# Designing a minibinder for a carboxymuconolactone decarboxylase-like protein

How can a small protein fit a surface that mixes greasy side chains, charged groups and exposed backbone? Each needs a different partner to make up for the water it loses on binding. That is the problem posed by this site on a bacterial carboxymuconolactone decarboxylase-like domain-containing protein.

Target sequence: MSYDIDEEKMAAGAAIVEKLGLLSKANPSLGDDLRAHTLQALFGTIWTRDGLELQQRSLITLTTLIALNREHELVLHFRGARNLGIDRATIEEVILHVAHYAGWPVAITASGVLDTVWKEMDEEMTQ

Starting 72-residue binder: MNLSPKEQYRLSKEIFDKVGFGSDKKSRERFKKELRKYNLPKSQFRTIVILANMFHVVATGGKDKNAYFVSV

Predicted starting complex, target first:
């Protein structure tokens, strides 16, 4: 691999991914460099900065995904937010707030996705 | 036992090179069996498995559709 790997940042990124539960079987077709960069830069460098808490970063990410109508990523990050201990009521406040800045249709979509994700995670806990 | 991030990366790579890691249950269990010898905290154990998933994805060029992938 010609891409320059930072072993420490790769592991730090993997630790963030573990906390959020951001593994899935659906895989976009990515090259090796972009995969490594995602892990070490996005998760290993940005998500590990101490200027915001993980929960604050999660809420910012959710806000962005809702406003951009990114349903697939929103599923993953609702799960991540729950894994970080963010309760449903807090996420519902975010959705309500975003409705007034980005529009009601994206907020209603996000509310539906949240309901589906929460039900799926509740079922996983009983199994 | 408690490993630094760099040590976690290197251990994951060492075990991967020794026994491999794939998308099937048998391959994953071989890796996990080796990793259990280190008696690590659960978070570090899982982090090392995530790194092994990445090594597997790289080794297969992203073509194993049953592999687990890091999402954004």

All structures and binding effects here come from computation rather than experiment. Each step alters the incumbent, the best design so far, and its changes carry forward only if the variant ranks higher. Changed residues always belong to the binder, and the residues they touch to the target.

## Helix 3 and its neighbours

Step 1. I50 lies against target A14, V17, E18 and L23, and M54 against M10 and R35. What does I50M/M54Q do?

Prediction: The ranking is about the same. M50 keeps the nonpolar partners of isoleucine and Q54 moves to L39, so these flexible replacements seem to be tolerated.

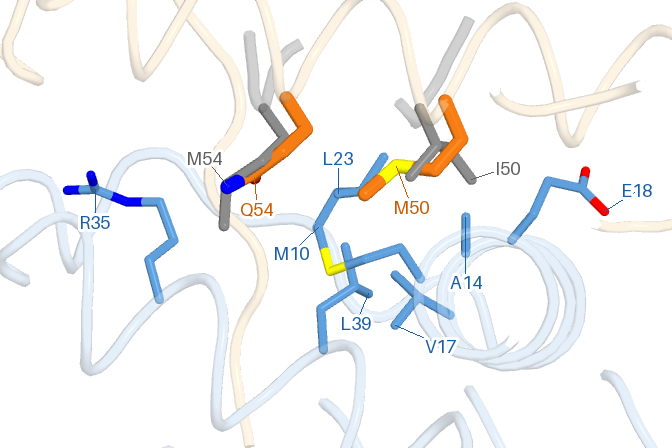
I50M/M54Q near target M10, V17 and L39, with old side chains gray, new ones orange and target residues blue. In every panel, a dashed line is a polar contact in that particular model; the description keeps to bonds found in a majority of the models.

Step 2. R10 in helix 1 and R46 in helix 3 form salt bridges with target E7 and E18, while N53 grazes L23. How does R10A/R46Y/N53I fare?

Prediction: It ranks lower. Y46 rests on E18 and I53 on L23, but both salt bridges disappear, which probably outweighs the added packing.

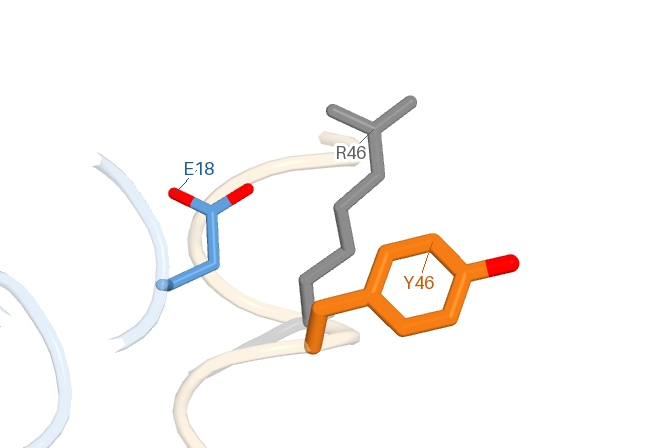
R46Y beside target E18.

Step 3. R46 pairs with target E18, and I50 covers the adjoining nonpolar patch. What follows from R46E/I50H?

Prediction: This is a far poorer predicted binder, with no reliable pose. Likely causes are an acid facing E18 and a polar ring on a greasy surface.

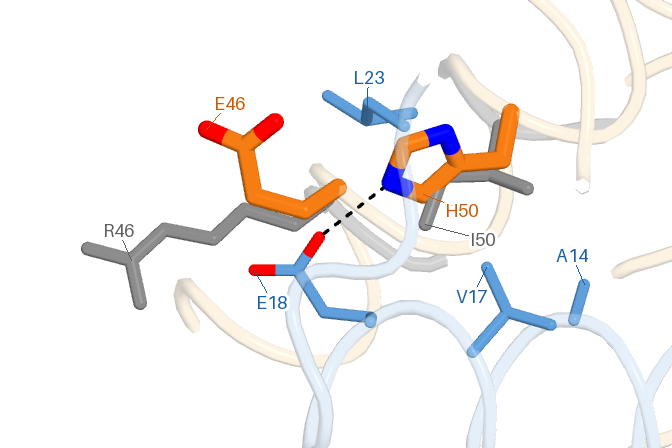
R46E/I50H with target A14, V17, E18 and L23.

## The C-terminal loop and helix 1

Step 4. F69 shares a backbone hydrogen bond with target S24, and V70 nestles against V17, L39 and F43. What is expected of F69Y/V70K?

Prediction: It is expected to be a much weaker binder and cannot be placed with confidence. Burying lysine's charge among hydrophobic residues is a plausible cause.

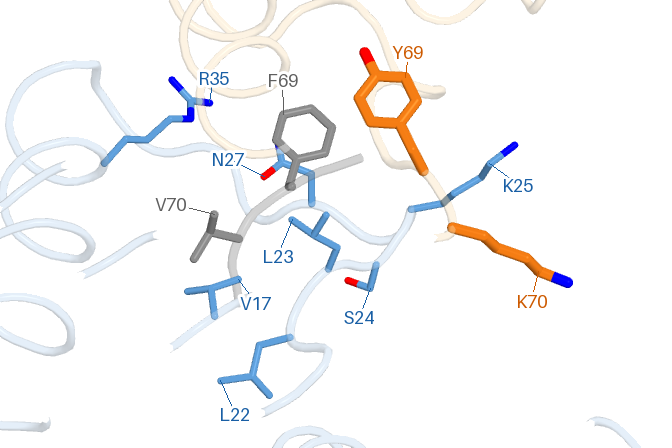
F69Y/V70K laid onto the incumbent's pose, near target V17, L23 and S24.

Step 5. K6 brushes target E7 and E8, while S71 hydrogen-bonds to S24 and, through its backbone, to L22. Does K6N/S71V matter?

Prediction: The rank hardly moves. N6 bonds to the backbone of E8, and V71 trades the S24 bond for packing on L22, S24 and L76. Gains and losses may cancel.

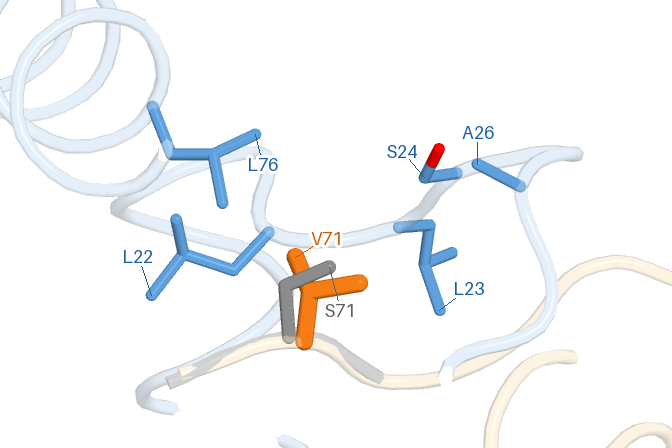
S71V among target L22, S24 and L76.

Step 6. P5 in helix 1 touches target E8, and S71 still bonds to L22 and S24. What about P5L/S71V?

Prediction: It ranks higher and becomes the incumbent. L5 extends over A11 and A12 as well as E8, and V71 packs as in step 5. Since that step was neutral, leucine covering the small alanines probably makes the difference.

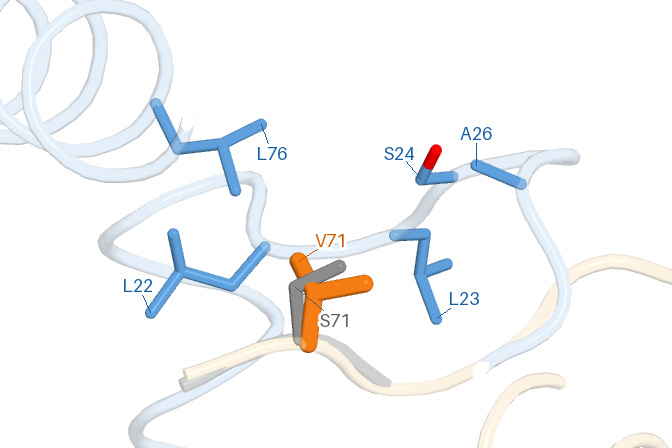
S71V beside target L22, L23, S24 and L76.

## Where the helices and loop meet the target

Step 7. I50 sits on target A14, V17, E18 and L23, and the F69 ring on N27, P28 and R35. How does I50Y/F69N compare?

Prediction: The pair is predicted to weaken binding greatly. N69 gains a hydrogen bond to R35 but loses the ring's packing, and binder V71 loses its backbone bond to L22. Y50 keeps the nonpolar partners, though its bulk may disturb the loop.

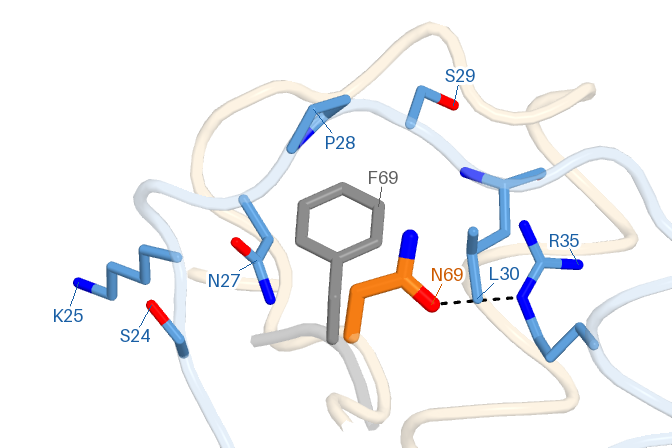
F69N near target S24, N27, P28 and R35.

Step 8. Y9 lies across target I5, E7 and M10, and V58 meets D32. What does Y9R/V58A do?

Prediction: It ranks far lower, and no dependable pose emerges. Replacing a broad ring with a charged chain while trimming valine probably removes useful packing.

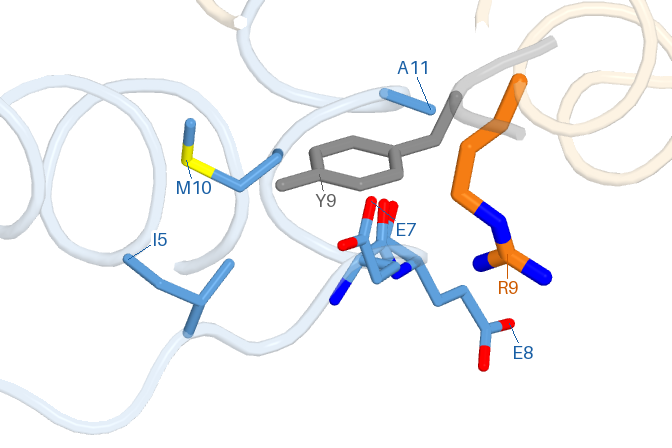
Y9R with target I5, E7 and M10.

Step 9. T47 contacts target A14 and A15, L51 contacts M10, A11 and A14, and V57 contacts R35. Where does T47I/L51F/V57I rank?

Prediction: Far lower, with its placement uncertain. Every side chain grows, and the close approach to the target's alanines may leave too little room.

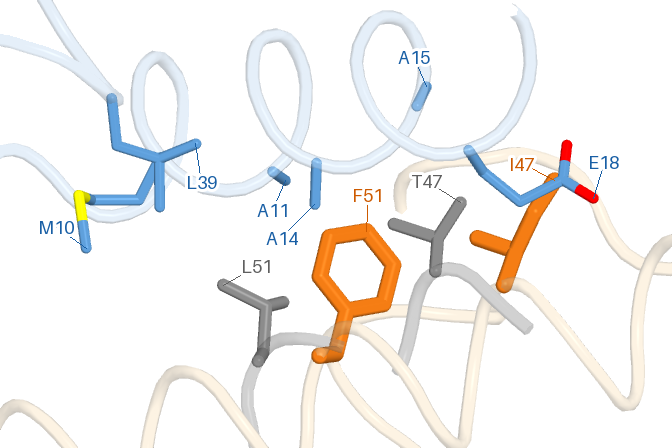
T47I/L51F facing target M10, A11, A14 and A15.

Step 10. T47 and I50 flank target A14, while F69 lies along S24, N27, P28 and R35. What comes of T47K/I50Y/F69Y?

Prediction: A much weaker binder is expected, with no trustworthy pose to explain it. I50Y also appeared in step 7, making crowding a suspect, although neither step isolates it.

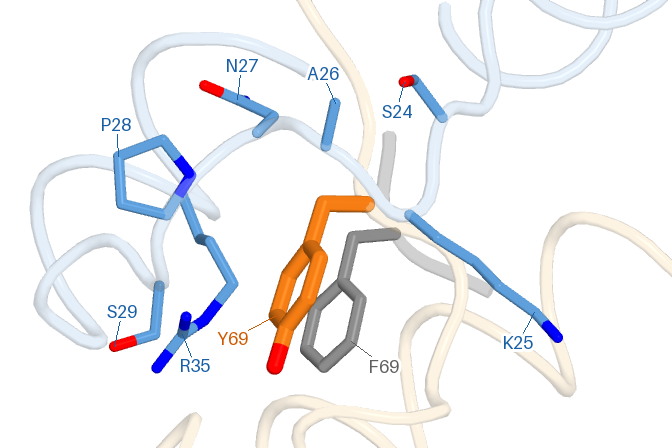
F69Y near target S24, N27, P28 and R35.

Step 11. R46 pairs with target E18, M54 touches M10, and Y68 rests on L23, S24 and K25. How does R46K/M54Y/Y68N fare?

Prediction: It is a better predicted binder and takes over as incumbent. Y54 spans M10, R35 and L39, and binder A67 gains a backbone bond to A26. These gains may outweigh K46 lacking the salt bridge here and N68 packing only on S24.

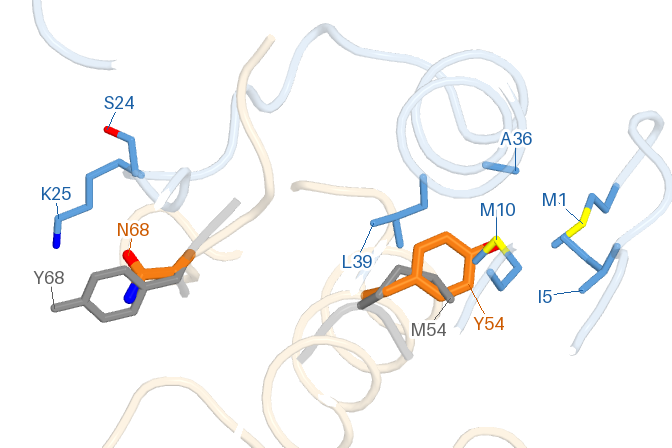
M54Y/Y68N with target M10, S24, K25 and L39.

Step 12. L5 covers target E8, A11 and A12, and Y54 covers M10, R35 and L39. What is the effect of L5P/Y54Q?

Prediction: Binding is predicted to weaken. P5 reaches only E8, and Q54 scarcely meets L39. The lost coverage fits the idea that leucine and tyrosine helped earlier.

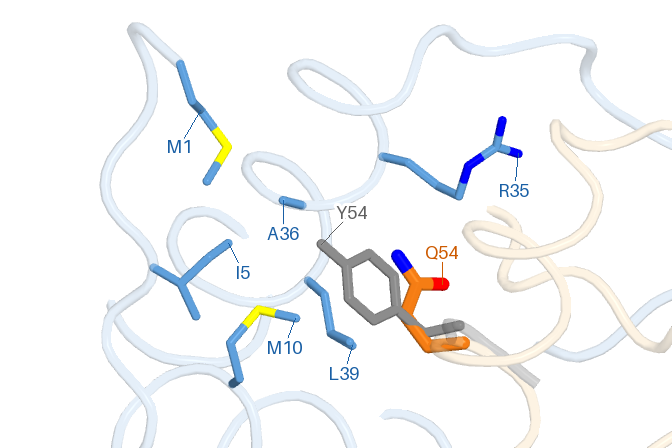
Y54Q near target M10, R35 and L39.

## The binder's tip and nearby contacts

Step 13. K6 lightly touches target E8, and the terminal V72 rests on T38 and L42. What does K6R/V72F bring?

Prediction: It is predicted to strengthen binding, and both changes join the incumbent. R6 forms a salt bridge with E8, while F72 contacts L30, T38 and F43. Charge pairing, aromatic packing or both could be responsible.

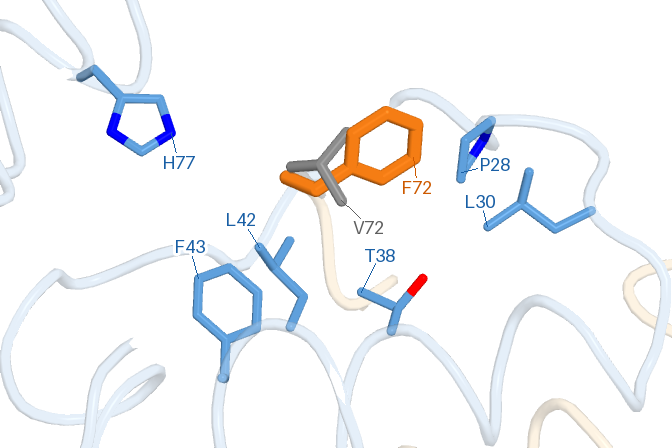
V72F among target L30, T38, L42 and F43.

Step 14. Y54 now touches target M10, R35, A36 and L39, and V71 touches L22, L23, S24 and L76. How does Y54W/V71F compare?

Prediction: It ranks far lower. W54 gains I5 but leaves R35, F71 gains P28 but stops packing on L22 and L23, and binder F72 loses L30. One or both new rings may be too large.

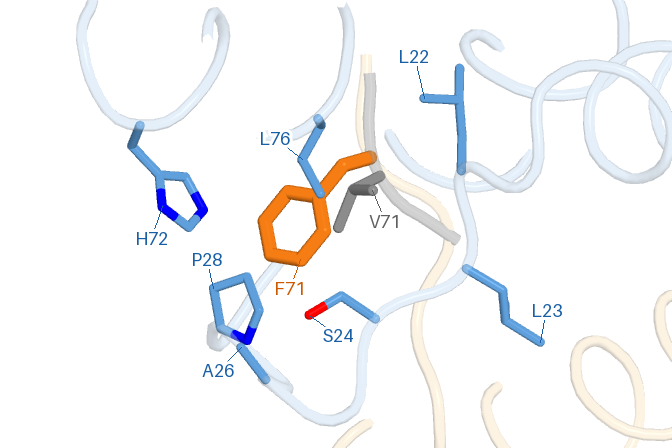
V71F with target L22, L23, P28 and L76.

Step 15. A67 skims target S24 and K25, while V71 sits among L22, L23 and L76. What happens with A67S/V71E?

Prediction: The variant is a far poorer predicted binder. The pose shifts, and neither new residue holds a steady contact. Glutamate's charge probably suits the leucine cluster badly.

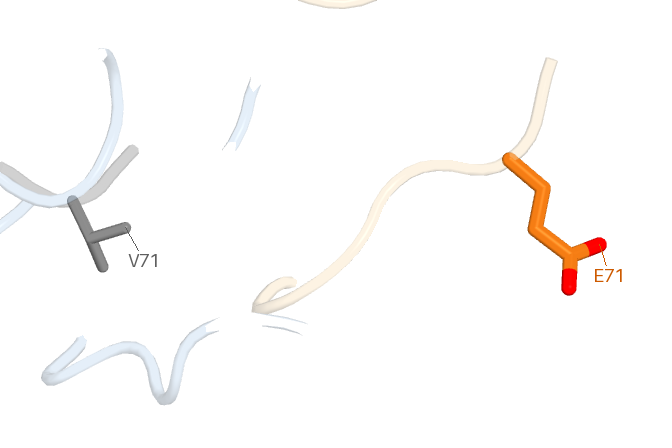
V71E, with the old binder laid onto the new pose and no target residue close enough to draw.

Step 16. L5 meets target E8, A11 and A12, V57 meets R35, and F72 meets L30, T38 and F43. What is expected of L5Y/V57Y/F72V?

Prediction: Much weaker binding is expected. Y5 adds A15, Y57 adds D32 and a bond to the L30 backbone, and V72 exchanges L30 and F43 for L42 and a backbone bond to H77. Losing the terminal ring may matter, but the contacts do not explain so large a drop.

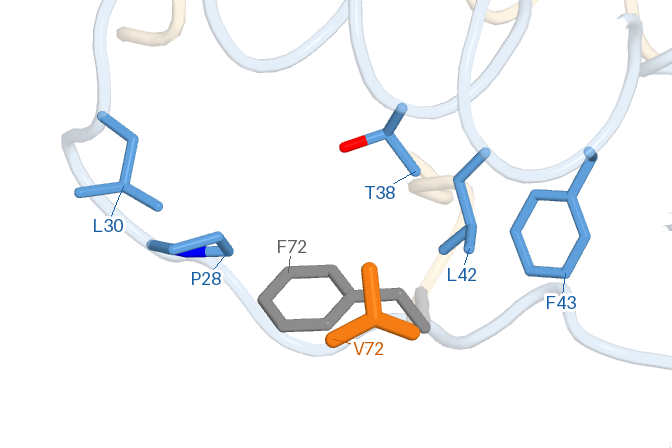
F72V near target L30, T38, L42 and F43.

Step 17. The N66 backbone bonds to target K25, and V71 occupies the leucine cluster. Where does N66T/V71M rank?

Prediction: Lower than the incumbent. T66 only grazes K25, and M71 keeps its backbone bond but no longer packs on L22 or L23. Compact valine may fit better than a long chain.

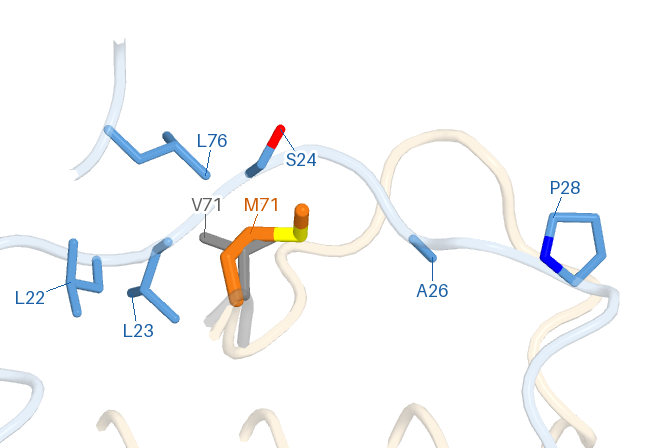
V71M beside target L22, L23, S24 and L76.

Step 18. K65 hardly reaches target K25, while F69 bonds to S24 and lies on K25, N27 and P28. What does K65D/F69Y do?

Prediction: Predicted binding is essentially unchanged. D65 stays peripheral, and Y69 keeps the backbone bond while swapping K25 for R35. This apparent tolerance points to the accompanying changes as the trouble in steps 4 and 10.

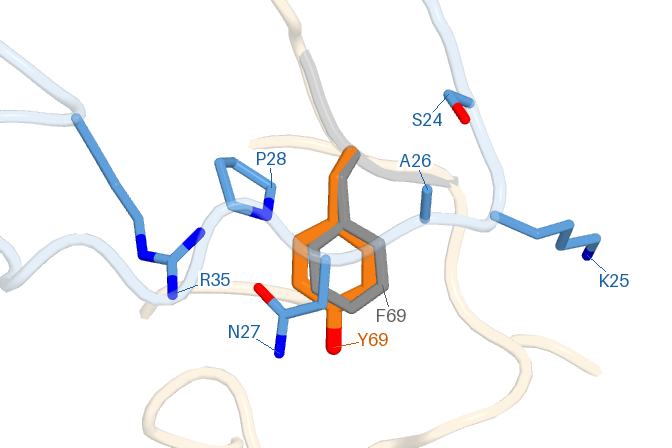
F69Y with target S24, K25, P28 and R35.

Step 19. A67 brushes target S24 and K25, and F72 lies against L30, T38 and F43. How does A67S/F72R fare?

Prediction: It is a poorer predicted binder. S67 makes a backbone bond to A26, and R72 moves to L34 and L42, its backbone bonding to H77. These contacts probably fail to replace the aromatic packing and the loop's lost bonds to target K25 and N27.

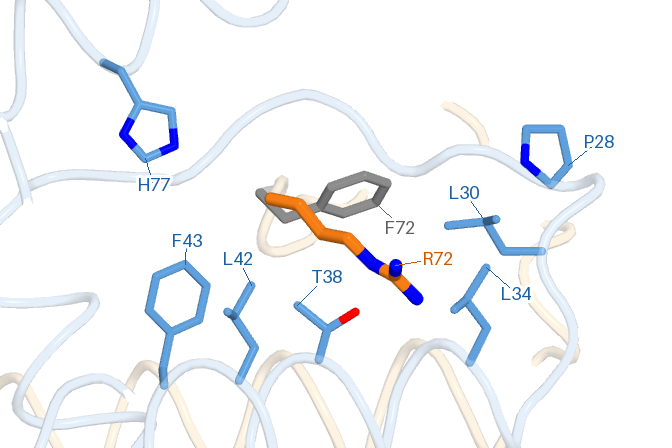
F72R among target L30, L34, L42 and F43.

## What this target wants

The best design comes from step 13. It carries P5L/K6R/R46K/M54Y/Y68N/S71V/V72F and ranks far higher than the start.

Final sequence: MNLSLREQYRLSKEIFDKVGFGSDKKSRERFKKELRKYNLPKSQFKTIVILANYFHVVATGGKDKNANFVVF

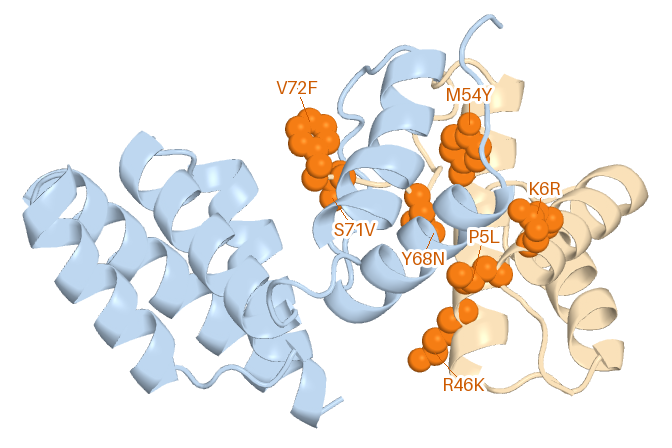
The whole final complex, with the target pale blue, the binder pale orange and side chains that differ from the start as orange spheres.

The predictions favor closely fitted packing on the target's alanine-rich helix, supplied by binder L5, Y9, T47, I50 and L51. Around it, they favor positive side chains at binder positions 6, 10 and 46, facing target E8, E7 and E18. Tyrosine at binder position 54 reaches from target M10 to R35 and L39.

In the binder's loop, they favor backbone pairing with target L22 and S24, compact hydrophobic residues at 70 and 71, phenylalanine or tyrosine at 69, and phenylalanine at 72.

They disfavor charges at binder positions 70 to 72, an acid at 46, loss of the ring at 9, and large rings at 50, 51 or 71. Because the changes came in groups, each single-position preference remains an inference.